Client: The target is a YARHG domain-containing protein from a Gammaproteobacteria bacterium: MNIPISVSECEQIGRFHYLLASGHYNGDGQMTAVEKKEFFIDARHWFERAYVYGGSDFSRRYTKICEEHIAELNKKCRPAPALYAVQTNA

The starting nanobody, numbered sequentially rather than by an antibody scheme, is: QVQLVESGGGLVQAGGSLRLSCAASGYTDSIYSFGWFRQAPGKEREGVAAMRLRSGRTLYADSVKGRFTISRDKGKNTVYLQMDSLKPEDTATYYCAAFSRSSGGGLTSHWGQGTQVTVSS

In silico complex, binder last:
């Protein structure tokens, strides 16, 4: 198991993914809700790593913020069908 | 076992252009994104561009949008950052990064050694 990077670097990578998810980084066209959710999931994982290993209050708060964004996006994103989706919309 | 080597940095006058290269070796299928980061003296490292490998989606920081372009040559396993209309505030050490996600959910980052870009006024 590698001990790869500092707590500060985990936090910087988390912030990078958070900014990607939040639209502060600009690309062609609008990001889909699925794409935003993937970026928030990545950001959460990096922030959680920084918090767990280093106790950063910043990373603790942003882990929670990312979880809130993911939960909100889950309400908008119905799970992708694995094979055939049930046609009941909530 | 992913190794990243940056090249293409140098000294350039404001308004000029540079193209950075990031040669990846030991490439694995677990990489989901490449990014370019920069760090100026006395500042934290900041992201400037990203590419998601599955979709090909590219994204840029506001400070570089319209001036920088991230691209990839799949055949050469190389990621590029084309930097146009350079400004003195772009002066920094530039690092390429690759981000991997394992089947166990673990996250790993891989970083190059950095290449210096200096933009004179």
């Amino acid at each position: 198991m590698n001990i790869p990077i500092s707590v500060s670097e985990c936090e910087q990578i988390g912030r990078f993914h958070y900014l990607l998810a939040s639209g502060h980084y600009n690309g062609d066209g609008q990001m889909t809700a699925v794409e935003k959710k993937e970026f928030f999931i990545d950001a959460r994982h990096w922030f959680e790593r920084a918090y767990v290993y280093g106790g950063s209050d910043f990373s603790r708060r942003y882990t929670k913020i990312c979880e809130e964004h993911i939960a909100e996006l889950n309400k908008k994103c119905r799970p992708a069908p694995a094979l055939y989706a049930v046609q009941t919309n909530a | 076992q992913v190794q990243l080597v940056e090249s293409g940095g140098g000294l350039v006058q404001a308004g000029g252009s540079l193209r950075l290269s990031c040669a990846a070796s030991g490439y694995t299928d677990s990489i989901y994104s490449f990014g370019w980061f920069r760090q100026a003296p006395g500042k934290e490292r900041e992201g400037v561009a990203a590419m998601r490998l599955r979709s090909g989606r590219t994204l840029y920081a506001d400070s570089v949008k319209g001036r920088f372009t991230i691209s990839r040559d799949k055949g050469k396993n190389t990621v590029y950052l084309q930097m146009d209309s350079l400004k003195p505030e772009d002066t920094a050490t530039y690092y390429c990064a690759a981000f991997s996600r394992s089947s166990g959910g673990g996250l790993t980052s891989h970083w190059g050694q950095g290449t210096q870009v200096t933009v004179s006024s």

Consultant: All structures and mutation effects here come from computational predictions, not measurements.

Client: The first trial is Y32F in CDR1. Y32 hydrogen-bonds to target H17 and rests against D42. What happens?

Consultant: Predicted binding is sharply reduced, and the binder has no reliable placement. Only the hydroxyl is removed, so its hydrogen bonding probably helps anchor the loop.

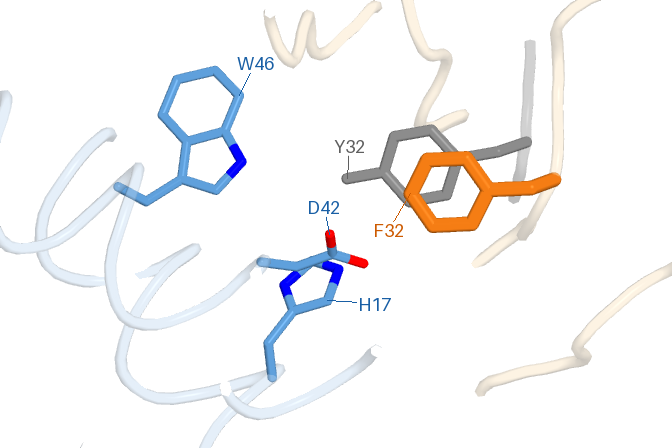
Y32F near target H17, D42 and W46, with the old side chain gray, the new one orange and target residues blue. The close-ups each come from a single predicted structure, whose polar contacts are dashed; some don't hold up in repeat predictions, and the text doesn't count them.

Client: What about T108N in CDR3, where threonine only grazes target W46?

Consultant: It outperforms the start in silico and becomes the parent. N108 lightly brushes target I5 and W46, too little to explain the gain.

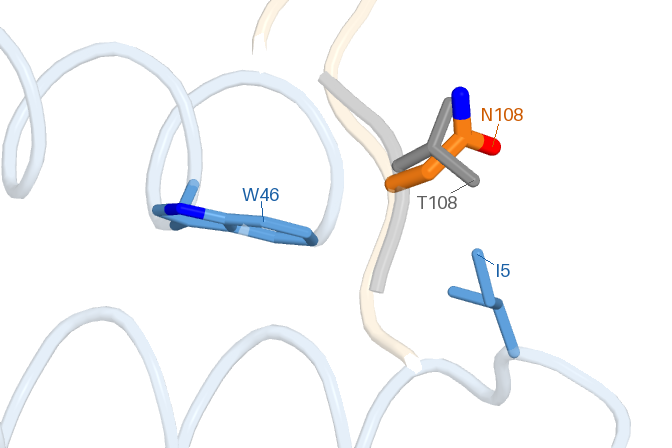
T108N beside target I5 and W46.

Client: Next is F99Y/S109N. F99 lies against target I13, F16 and H17, while S109 skims I5, E9, I13 and W46.

Consultant: The pair underperforms badly in silico. The binder shifts, Y99 loses target F16, and N109 settles against I13 and W46. A hydroxyl may be unwelcome on this largely hydrophobic patch, but either mutation could be responsible.

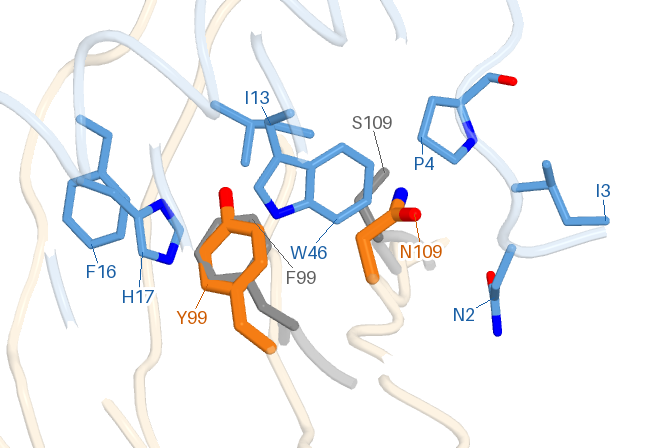
F99Y/S109N with target I13, F16, H17 and W46.

Client: And R57M/F99Y? Alongside F99's patch, this changes CDR2's R57, which hydrogen-bonds to the target backbone at D28, G29 and Q30, touches M31 and pairs with E35.

Consultant: Predicted binding falls steeply. M57 meets target Y25, M31 and F39 but cannot replace arginine's polar bonds, and Y99 retains only I13. Both trials containing F99Y fare poorly, though neither isolates it.

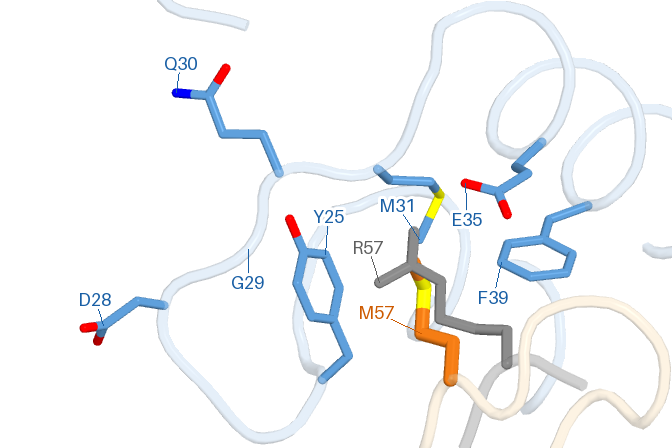
R57M among target Y25, D28, G29, Q30, M31, E35 and F39.

Client: How does L107Y fare? L107 in CDR3 sits on target H45 and W46, and its backbone hydrogen-bonds to R49.

Consultant: Predicted binding is improved, and the mutation is carried forward. Y107 preserves those contacts while packing against target D42 and hydrogen-bonding to it. Tyrosine probably suits this helix because its ring covers the aromatic residues while its hydroxyl reaches the carboxylate.

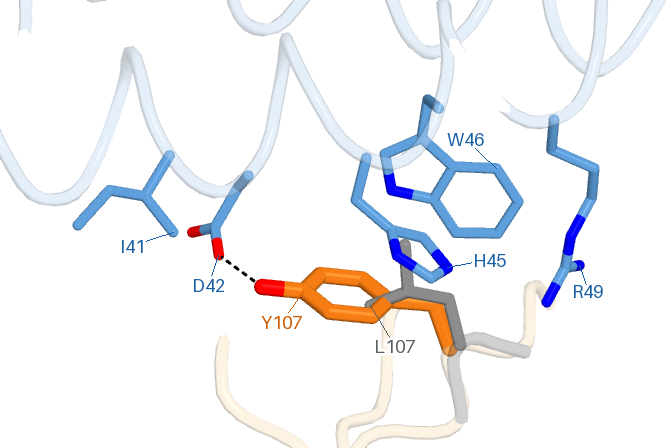
L107Y against target D42, H45, W46 and R49.

Client: What of F99L/R101N? F99 covers target I13, F16 and H17, and R101 forms a salt bridge with D42.

Consultant: This falls far below the parent in silico. L99 touches only target I13, and N101 finds no lasting partner. Lost aromatic surface and lost charge pairing are both plausible causes.

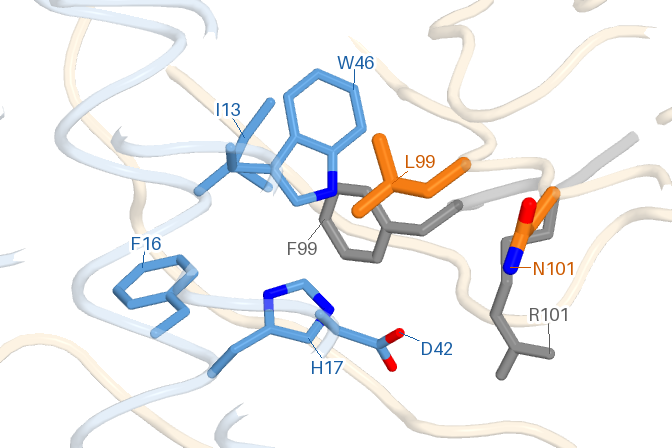
F99L/R101N with target I13, F16, H17 and D42.

Client: In CDR2, R52 contacts target F39 and pairs with D42, while L59 touches L20, Y25, N26 and F39. What does R52Q/L59V do?

Consultant: It greatly reduces predicted binding. The binder repositions, with Q52 on target L20 and F39, and V59 on F16, L19, L20 and Y25. The new packing apparently does not compensate for the lost salt bridge and leucine contacts, though the two effects cannot be separated.

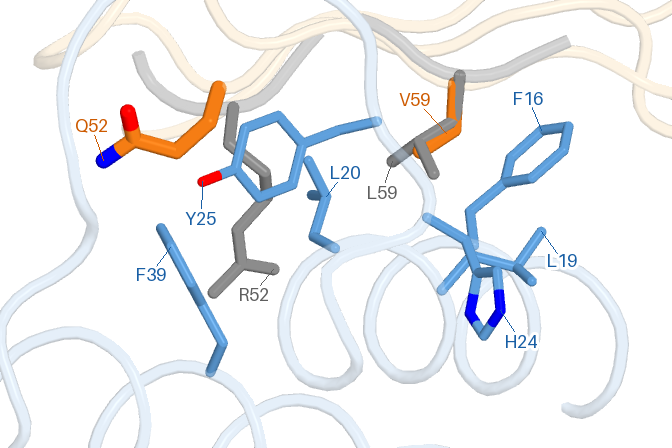
R52Q/L59V near target F16, L19, L20, Y25 and F39, with the old binder overlaid on the new pose.

Client: Y107H replaces the tyrosine that contacts target D42, H45, W46 and R49. How does that compare?

Consultant: It underperforms by a wide margin in silico. H107 has the same neighbors but no hydrogen bond to D42, and binder Y32 loses its bond to target H17. The shorter ring probably cannot reach as tyrosine's hydroxyl does.

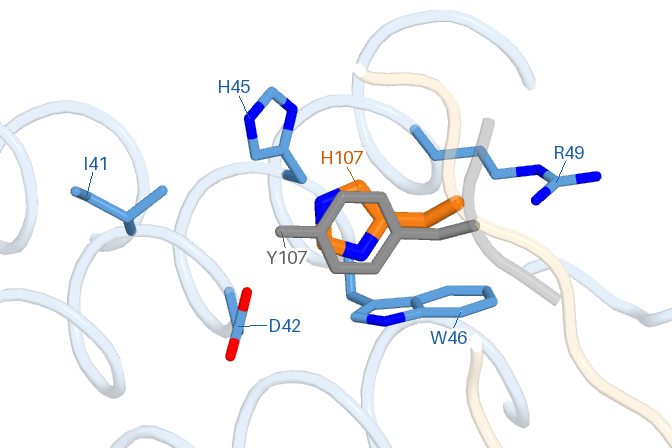
Y107H beside target D42, H45, W46 and R49.

Client: And R54D/S55D? R54 makes a salt bridge with target E38, and S55 just reaches E35.

Consultant: Predicted binding is much reduced. D54 has no stable contact, D55 puts negative charge beside target E35, and backbone bonds to target Y25 and N26 disappear. Repulsion from this acidic helix is a likely explanation.

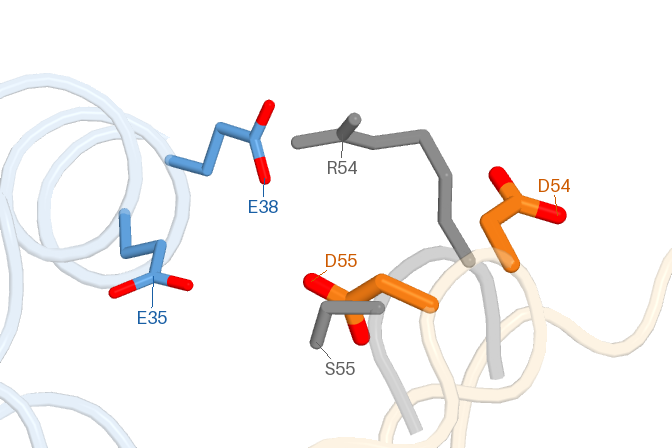
R54D/S55D facing target E35 and E38.

Client: Y107N puts a small amide where the ring meets target D42, H45 and W46. What follows?

Consultant: A large drop in predicted binding. N107 still contacts target H45, W46 and R49, but loses D42 as the binder shifts. Polarity alone seems unable to replace tyrosine's reach in this parent.

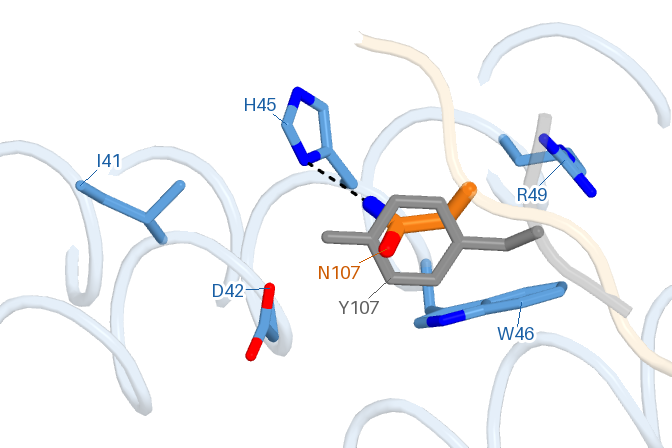
Y107N with target D42, H45, W46 and R49.

Client: What about R52K/Y107T? Both old residues bond to target D42, with R52 also on F39 and Y107 on H45, W46 and R49.

Consultant: Together they strongly underperform in silico. In an altered pose, K52 pairs with target E38, and T107 hydrogen-bonds to H45 and W46. Neither holds D42 any longer, which may outweigh the new bonds.

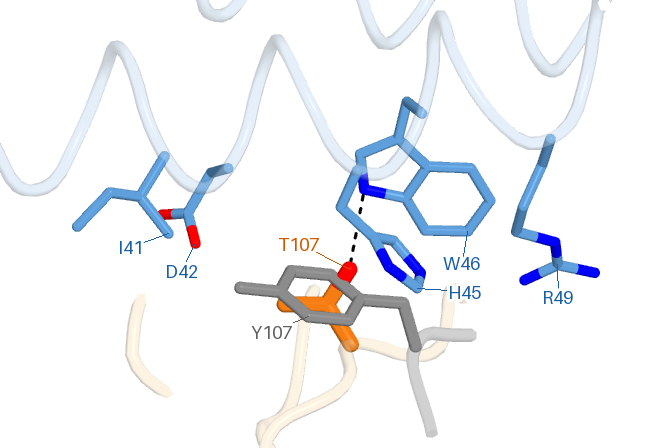
Y107T near target D42, H45, W46 and R49.

Client: Then Y32K/T58D. Y32 now hydrogen-bonds to target H17 and W46 and leans on D42; T58 brushes N26, G27 and D28.

Consultant: Predicted binding is heavily reduced. K32 gains a salt bridge to target D42, but binder R101 loses its own, and D58 stays peripheral. Lysine may merely displace another partner while sacrificing tyrosine's hydrogen bonds, although T58D could contribute.

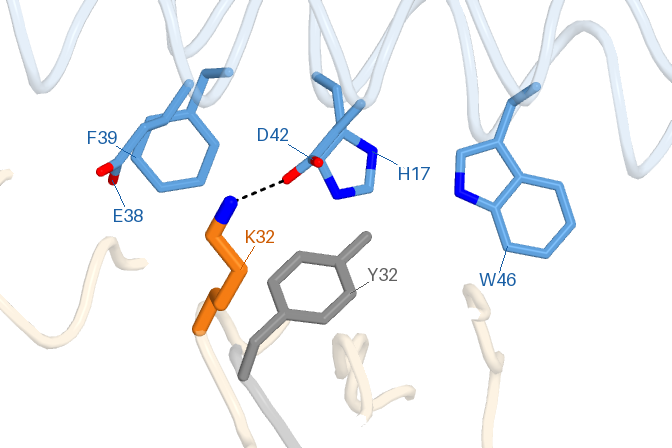
Y32K among target H17, D42 and W46.

Client: Y107A removes the ring lying on target D42, H45 and W46. What is the result?

Consultant: The parent far outperforms it in silico. A107 keeps target H45, W46 and the backbone bond to R49, but not D42. That again suggests this parent benefits from a side chain long enough to reach D42.

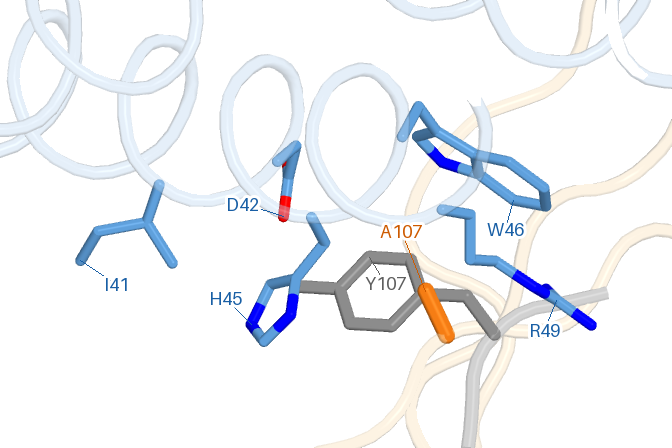
Y107A beside target D42, H45, W46 and R49.

Client: How about R52K alone, given arginine's contacts with target F39 and D42?

Consultant: Predicted binding drops substantially. K52 stays on F39 but forms no salt bridge with D42. Since the charge is the same, arginine's longer reach and forked tip probably matter here.

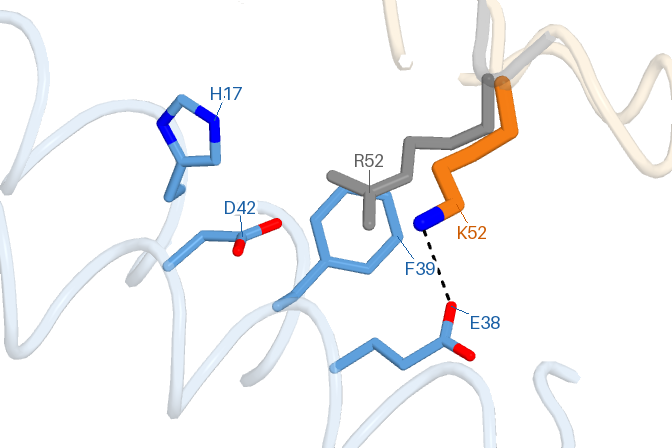
R52K with target E38, F39 and D42.

Client: Next is S33M/S55R. S33 in CDR1 has no consistent target contact, and S55 only grazes target E35.

Consultant: The pair improves predicted binding and gives the new parent. M33 nestles among target F16, H17, L20 and F39, while R55 lies along E35 and pairs with E38. Filling a hydrophobic space and complementing an acidic surface could each help; this trial cannot apportion the gain.

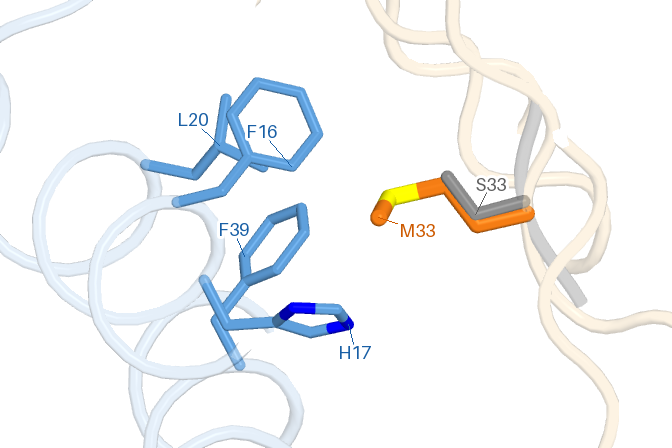
S33M among target F16, H17, L20 and F39.

Client: What does F99L do alone, now that F99 rests on target I13 and H17?

Consultant: It underperforms in silico. L99 keeps target I13 but trades H17 for W46, and binder M33 loses target F39. Phenylalanine's flat ring likely fits this surface better than a branched chain.

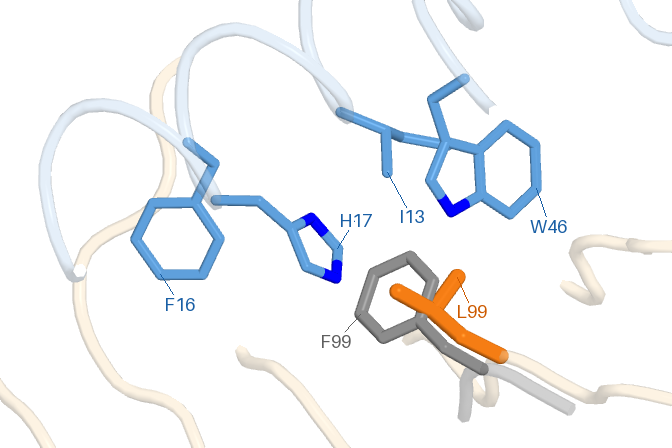
F99L near target I13, F16, H17 and W46.

Client: R55S restores serine where arginine touches target E35 and pairs with E38. What changes?

Consultant: Predicted binding is essentially unchanged, and the parent keeps R55. S55 makes only glancing contact with E35, so the salt bridge looks dispensable. This points to S33M as the source of that pair's gain.

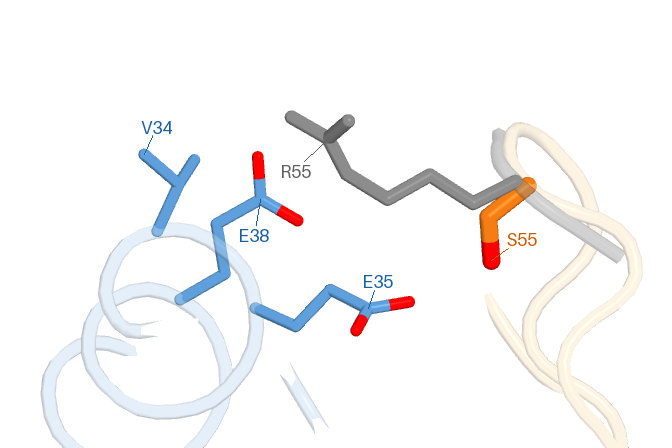
R55S beside target V34, E35 and E38.

Client: And R52N/Y107S? R52 contacts target E38, F39 and D42, while Y107 spans D42, H45, W46 and R49.

Consultant: It roughly matches the parent in silico and is not adopted. N52 retains target F39, and S107 retains W46 and R49. That is surprising after the earlier losses at these positions. Binder R54 picks up a salt bridge to target D42, which may compensate, and M33 may make the interface more tolerant.

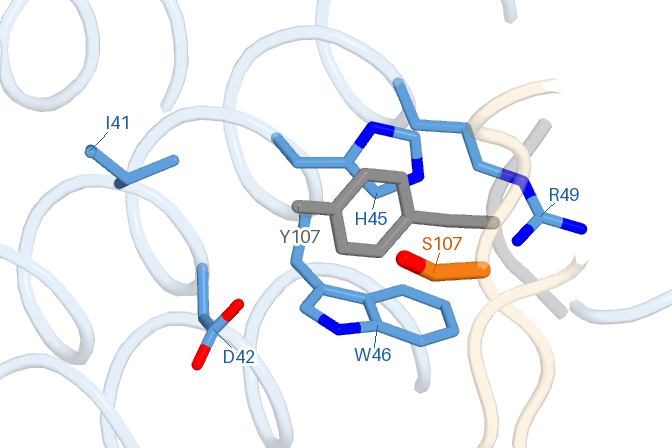
Y107S with target D42, H45, W46 and R49.

Client: What about L59Y, where leucine sits against target L20, Y25 and F39?

Consultant: Predicted binding stays about level, so L59 remains. Y59 keeps target L20 and F39 and exchanges Y25 for G27 and M31, while nearby binder residues rearrange their bonds to target D28. Gains and losses seem to cancel.

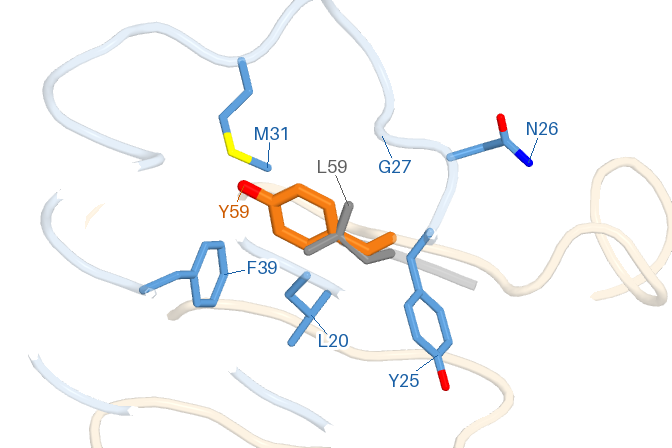
L59Y among target L20, Y25, G27, M31 and F39.

Client: Which design is best overall?

Consultant: The one carrying S33M/S55R/L107Y/T108N, which far outperforms the start in silico and has a confidently predicted interface: QVQLVESGGGLVQAGGSLRLSCAASGYTDSIYMFGWFRQAPGKEREGVAAMRLRRGRTLYADSVKGRFTISRDKGKNTVYLQMDSLKPEDTATYYCAAFSRSSGGGYNSHWGQGTQVTVSS

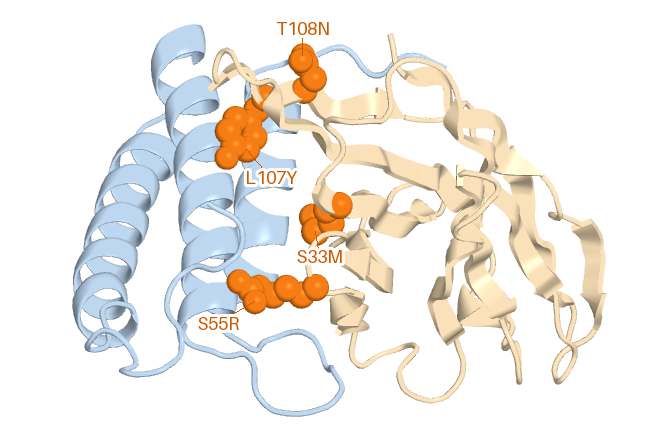
The final complex, with the target pale blue, the binder pale orange and side chains differing from the start as orange spheres.

Client: So what does this target want from a binder?

Consultant: The predictions favor hydrophobic coverage of target I13, F16, L20 and F39, with methionine at binder position 33, phenylalanine at 99, and leucine or tyrosine at 59. Beside that patch, they favor tyrosine at 32, hydrogen-bonding to target H17 and W46.

They also favor arginines facing the target's acidic E35, E38 and D42, at binder positions 52, 54, 57 and 101, although only 52 is tested alone. Arginine at 55 appears optional. Tyrosine at 107 links target D42 to the H45 and W46 surface, and asparagine at 108 helps for unclear reasons.

The changes to avoid, on these predictions, are acidic residues at 54 and 55 together, removing Y32's hydroxyl, leucine at 99, and leaving target D42 short of partners. Smaller residues at 52 and 107 are tolerated only in a design that has M33 and where binder R54 steps in at target D42.